Cold shock-like protein CspA, a bacterial nucleic acid-binding protein, poses a mixed chemical problem. Its strands display a tryptophan and several phenylalanines, while lysines stand around them, so a binder meets greasy rings and positive charges within one small patch.

The target sequence: MATGTVKWFNNSKGFGFITPDGGGEDLFAHFSSITMDGYKTLREEQRVSFDIVDGPKGKQAANIKEA

The starting design, a helical minibinder of 94 residues: SYELAVMAALVSLAKLEKLVSKDEKKYSKDFLDGLDDWDDVFDELDKRNLKAARRYFRKLKRDFKRYFREENIPEKVIDQYKELVKDLEKVLNQ

Folding the sequences together gives this model.
Amino acid sequence: MATGTVKWFNNSKGFGFITPDGGGEDLFAHFSSITMDGYKTLREEQRVSFDIVDGPKGKQAANIKEA
Amino acid sequence: SYELAVMAALVSLAKLEKLVSKDEKKYSKDFLDGLDDWDDVFDELDKRNLKAARRYFRKLKRDFKRYFREENIPEKVIDQYKELVKDLEKVLNQ
């Protein structure tokens, strides 16, 4: 489990990027990976917790929740 | 699998949109509208309508070839666009 900050999220397309606290590259985030209850969107500067997983184009965020 | 190939293409589109969003004022309205139109390809892929997806794909490739010729698009944006096209070809040329 890691934490980070939403850098950017496109609500109409349902994807964006998270900047992990520990450094490294920004992580792709898809709305289907958001596991918190309610409306599955993210907003710029939102604090989140997540798992880092291997995706088809490199590492991405999974199990994304409010921190 | 089909779903993984579509996800790979979607990641490439997200990276392209991230690059463009850093300085949207630099790009023409036609370019920005065209970037949004890639959703048509993904909408048809979600429906498994490959014929329609291929038609949108071919049209958008023609449009973006024209934008790259006629407008001052940064090389890194063109390179990321090429990644999107490469990923979509893996889905649509199977």

Binder helix 1 lay across the target's W8, F15, F17 and F28, while helices 2 and 4 met the target's loop lysines, K13 and K57 respectively. Each variant was built on the current lead, the best design up to that point. All structures and outcomes were computed, not measured.

Relative to the starting design, K18L seemed to strongly favor complex formation in the predictions. On helix 1, the lysine had rested on target W8 and F17 and formed a salt bridge with target D26, but it also sat near the positive charge of target K7. Leucine kept both ring contacts. A nonpolar cover without that repulsion was apparently worth more than the salt bridge, even though binder K22 now approached K7. This variant became the current lead.

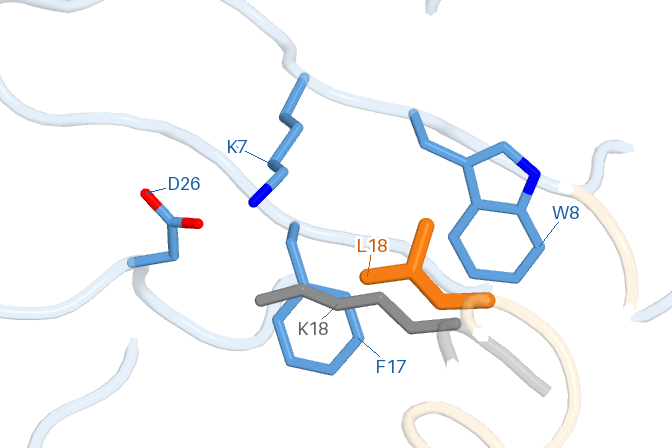
K18L with target K7, W8, F17 and D26, showing the old side chain in gray, the new one in orange and the target's residues in blue. Only one of the repeated predictions is pictured each time, with dashes for its possible hydrogen bonds; some don't hold up in repeat predictions, and the text doesn't count them.

My guess from the models was that D39G/E75K greatly strengthened binding. Glycine gave up a helix 2 salt bridge to target K13, but binder L13 gained contact with that lysine, and a backbone hydrogen bond to it passed from binder L35 to D36. Position 75, on helix 4, had no lasting target contact either way. The target lysine may have settled into a better position, though neither mutation was tested alone. Both were carried forward.

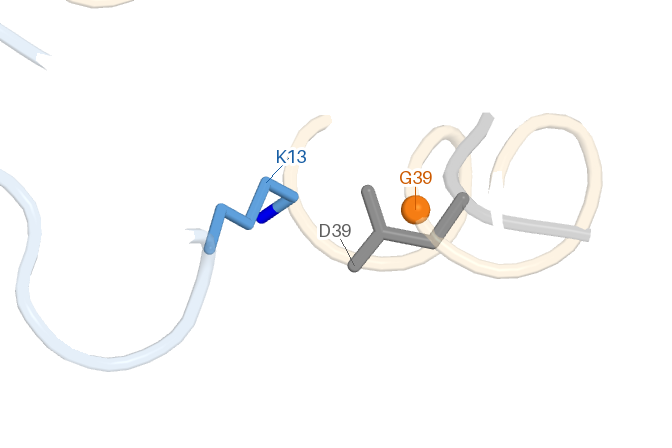
D39G beside target K13.

One would have expected the L4M variant to bind about as tightly as the current lead. Methionine on helix 1 leaned against target P56, which leucine had only grazed. Extra contact at this edge apparently added little, and the lead kept its leucine.

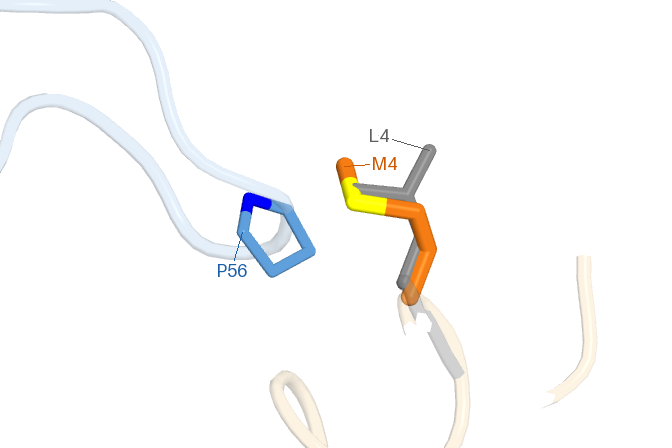
L4M beside target P56.

Relative to the current lead, L35N was predicted to strongly disfavor complex formation. No reliable bound arrangement emerged, although this helix 2 leucine had only brushed target K13. It may support the binder's own fold, a role that polar asparagine would fill poorly.

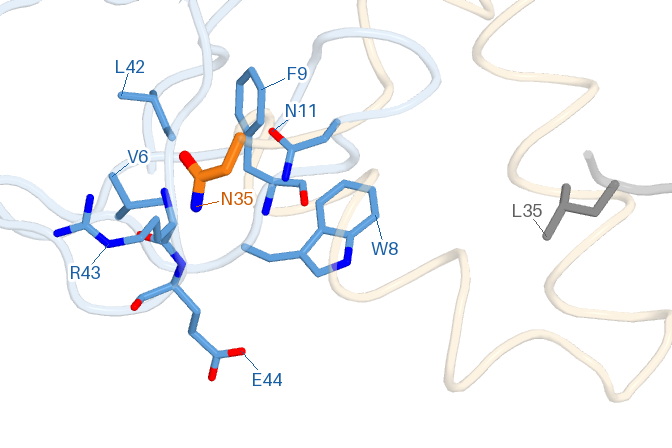
L35N laid onto the lead's pose, with target residues including W8, F9, N11 and R43.

My reading of the prediction was that L35P greatly weakened binding. Again the binder could not be placed with confidence. Proline lacks the backbone hydrogen that a helix uses for bonding, so a disturbed helix 2 was plausible, but the leucine's slight target contact did not explain the loss.

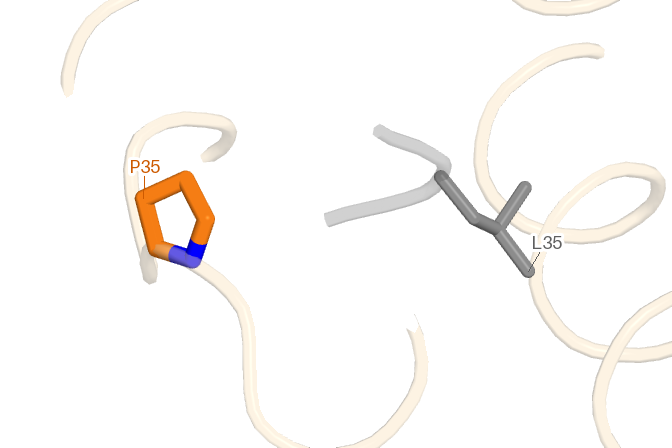
L35P laid onto the lead's pose, with no target residue close enough to draw.

The E17M/L18K variant was expected to bind far more weakly than the current lead. Methionine still touched target W8, K13 and F15, but lacked the glutamate's hydrogen bond to target N10 and salt bridge to K13. Next door on helix 1, the restored lysine regained its bridge to target D26 along with its uneasy proximity to K7. Both changes probably cost something.

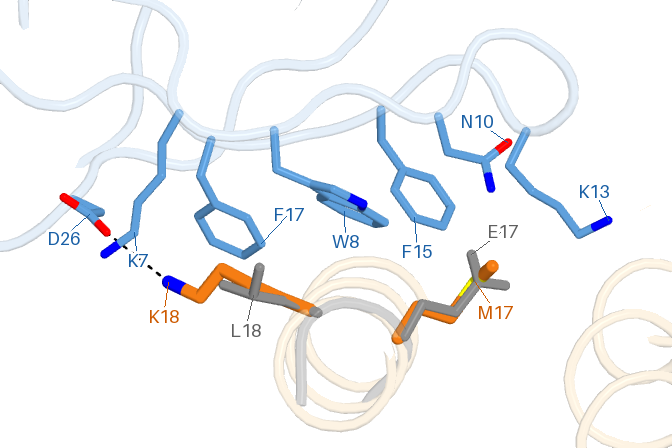
E17M/L18K with target K7, W8, N10, K13, F15, F17 and D26.

A5K/V85A seemed to leave modelled complex formation essentially unaffected. Neither position 5 on helix 1 nor position 85 on helix 4 made a consistent target contact before or after, which may be why the changes were tolerated. Neither was kept.

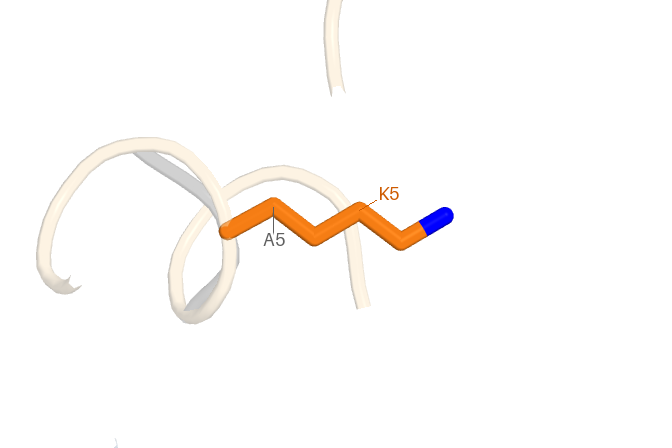
A5K, with no target residue near enough to show.

My guess was that L10F/L35V sharply weakened predicted binding. On helix 1, L10 had touched target F15 and F28, whereas phenylalanine touched F15 and H30, perhaps because a rigid ring could not fit the same space. On helix 2, valine lost the leucine's faint contact with target K13. Either mutation could have been responsible.

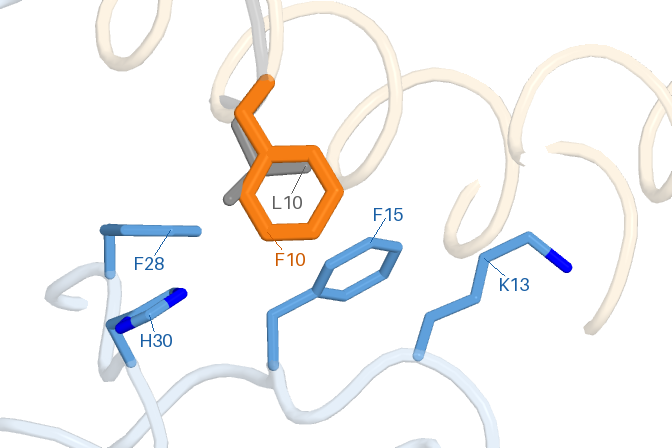
L10F with target K13, F15, F28 and H30.

One would have expected L4E/D87N to bind much more weakly than the current lead. Glutamate at position 4 skimmed target P56, as leucine had. The clearer change was on helix 4, where neutral asparagine lost the salt bridge to target K57 and binder E83 lost its own bridge too. Stripping that lysine of both partners was a likely cause, though the mutations were not separated.

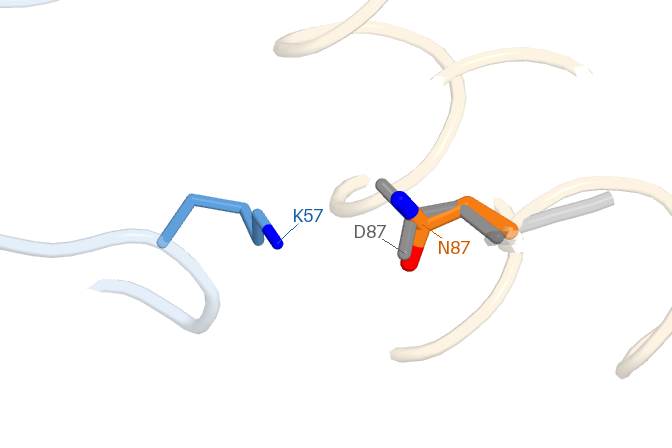
D87N beside target K57.

Relative to the current lead, E17Y seemed to strongly disfavor the computed complex. Tyrosine lay against target W8, K13 and F15, but made neither the hydrogen bond to N10 nor the salt bridge to K13. That target lysine also lost its contact with binder L13 and its backbone hydrogen bond with binder D36, while binder L18 gained contact with target K7. Covering the rings was apparently no substitute for the glutamate's polar bonds.

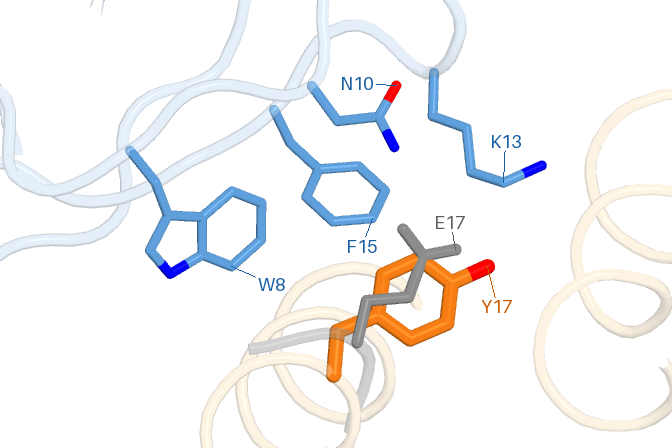
E17Y with target W8, N10, K13 and F15.

I took the models to mean that M7L left binding about unchanged. Leucine covered target F28 and P56 as methionine had, and binder S21 picked up a contact with target W8. Either nonpolar side chain seemed to suit this helix 1 position, and methionine stayed.

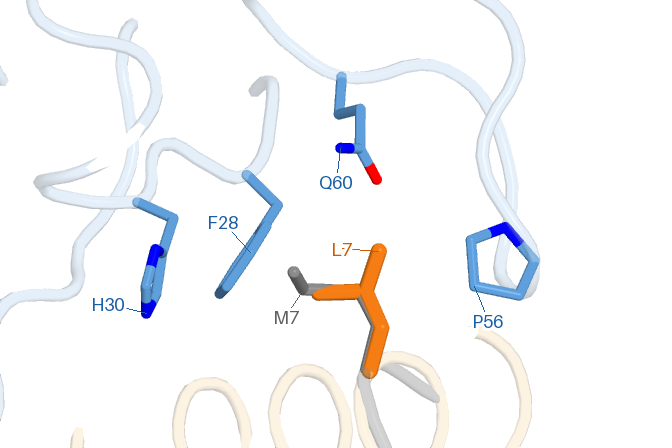
M7L with target F28, H30, P56 and Q60.

The L4R/D87Q variant was expected to bind more weakly than the current lead. Arginine made fuller contact with target P56, but glutamine hardly reached target K57 and could not supply a salt bridge. Binder E83 kept its bridge this time, which might explain why the setback was smaller than with L4E/D87N.

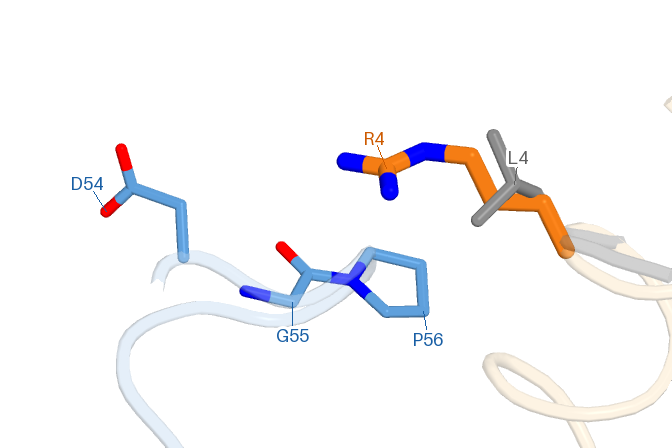
L4R with target D54, G55 and P56.

V11N/E17M appeared to strongly disfavor complex formation in the models. Asparagine stayed against target F28 and K57, placing a polar amide where valine had offered a nonpolar surface. Methionine again lacked the polar bonds to target N10 and K13. Binder L10 and L13 also slipped off target F28 and K13 respectively, suggesting a poorer fit along helix 1 that could not be pinned on one mutation.

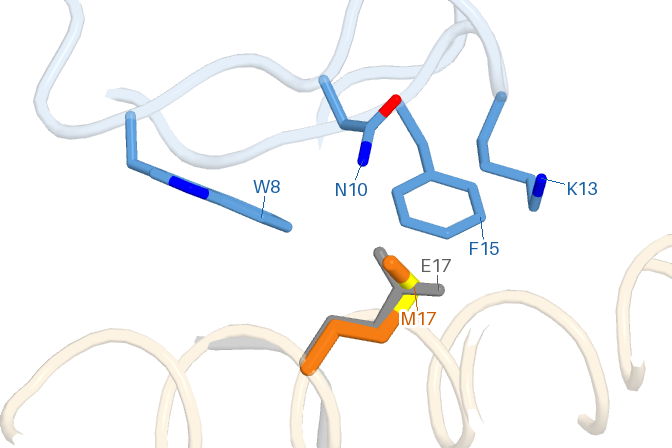
E17M with target W8, N10, K13 and F15.

My guess from the computation was that E17Y/D36W greatly weakened binding. Both acids had formed salt bridges with target K13. In their place, tyrosine touched only target W8 and F15, and tryptophan on helix 2 touched N10. Binder L13 lost contact with target K13, and binder L18 shifted from target W8 to K7. A new bridge from binder D43 to K13 apparently could not compensate.

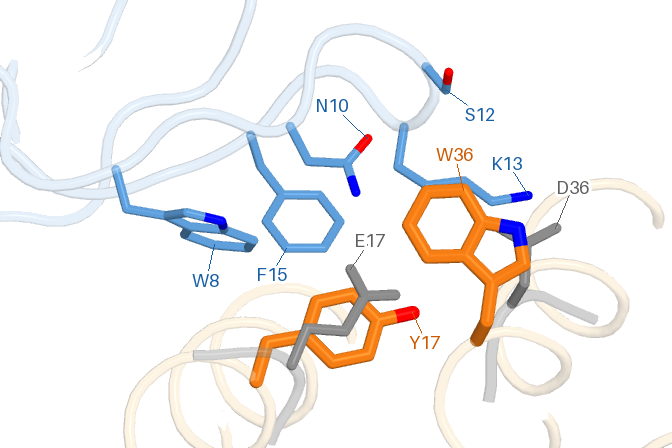
E17Y/D36W with target W8, N10, S12, K13 and F15.

One would have expected L13M/A14V to bind far less tightly than the current lead. The variant had no trustworthy placement on the target. In the lead, A14 sat against target F15, F17 and F28, with L13 beside it touching target K13 and F15. A branched valine may have held helix 1 off the rings, though the methionine could also have contributed.

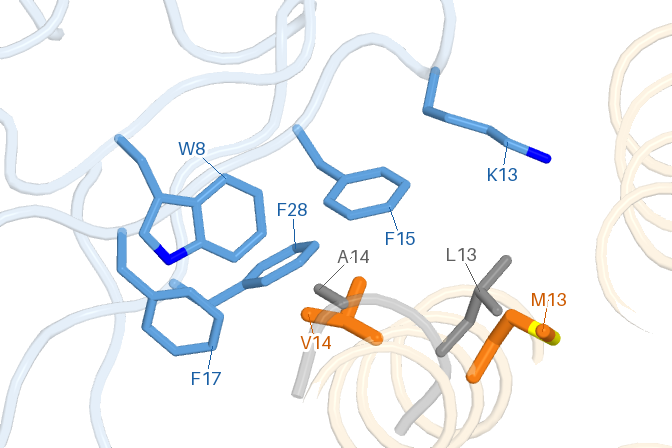
L13M/A14V with target W8, K13, F15, F17 and F28.

Relative to the current lead, L10Y/S12D was predicted to disfavor complex formation. Like phenylalanine before it, tyrosine kept target F15 but traded F28 for H30. Aspartate, also on helix 1, formed a salt bridge with target K57, which serine had scarcely reached. That bridge may have offset part of the cost of the larger ring.

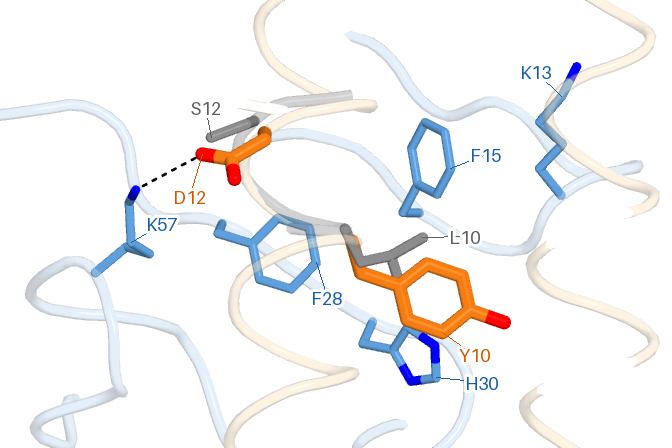
L10Y/S12D with target K13, F15, F28, H30 and K57.

My reading was that V11A weakened predicted binding. Alanine still touched target F28 and K57, but with less surface to offer, and neighboring binder L10 moved from target F28 to H30. The valine's extra bulk probably helped keep this stretch of helix snug against F28.

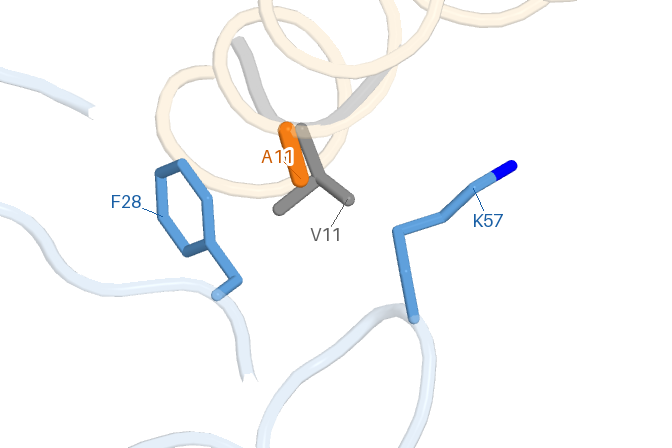
V11A with target F28 and K57.

The L10D variant was expected to bind much more weakly than the current lead. No convincing complex was obtained. Leucine had covered target F15 and F28, and an aspartate there would presumably have had to shed water and bury its charge against nonpolar rings.

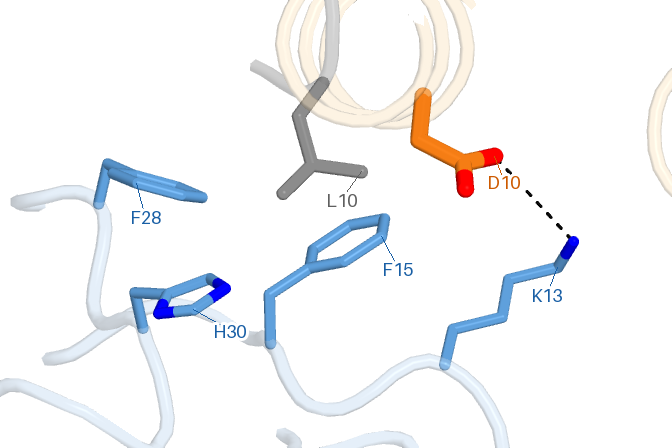
L10D with target K13, F15, F28 and H30.

The best design overall was therefore K18L/D39G/E75K, which ranked far above the start and had a confidently predicted interface.

Its sequence: SYELAVMAALVSLAKLELLVSKDEKKYSKDFLDGLDDWGDVFDELDKRNLKAARRYFRKLKRDFKRYFREENIPKKVIDQYKELVKDLEKVLNQ

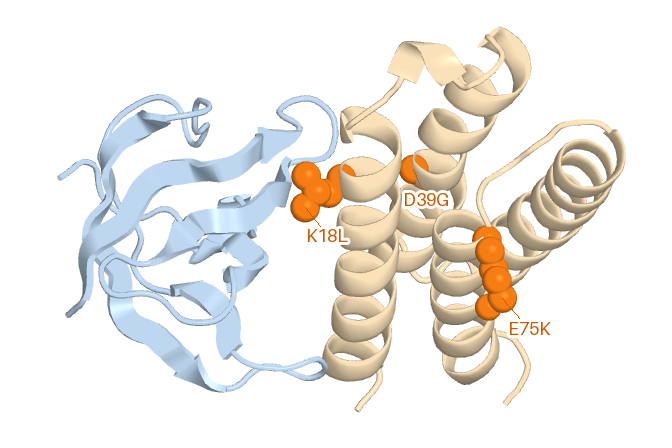
The whole final complex, with the target in pale blue, the binder in pale orange and the K18L, D39G and E75K changes as orange spheres.

Against CspA, the predictions favored a close-fitting nonpolar face on binder helix 1: methionine or leucine at 7, leucine at 10, valine rather than alanine at 11, and leucine rather than lysine at 18, near target K7. Small A14 and its neighbor L13 were best kept, though they were only changed together.

Around that face, the predictions favored acids for the target's loop lysines. Binder E17 paired with target K13 and hydrogen-bonded to N10, binder D36 also held K13, and binder E83 and D87 met target K57. Not every salt bridge was needed, since glycine at 39 was favored in combination with lysine at 75.

The changes to avoid were replacing E17 with an uncharged residue, putting a negative charge or probably an aromatic ring at 10, and swapping L35 for asparagine or proline. On the evidence of paired mutations, neutralizing D87 and enlarging A14 also looked costly.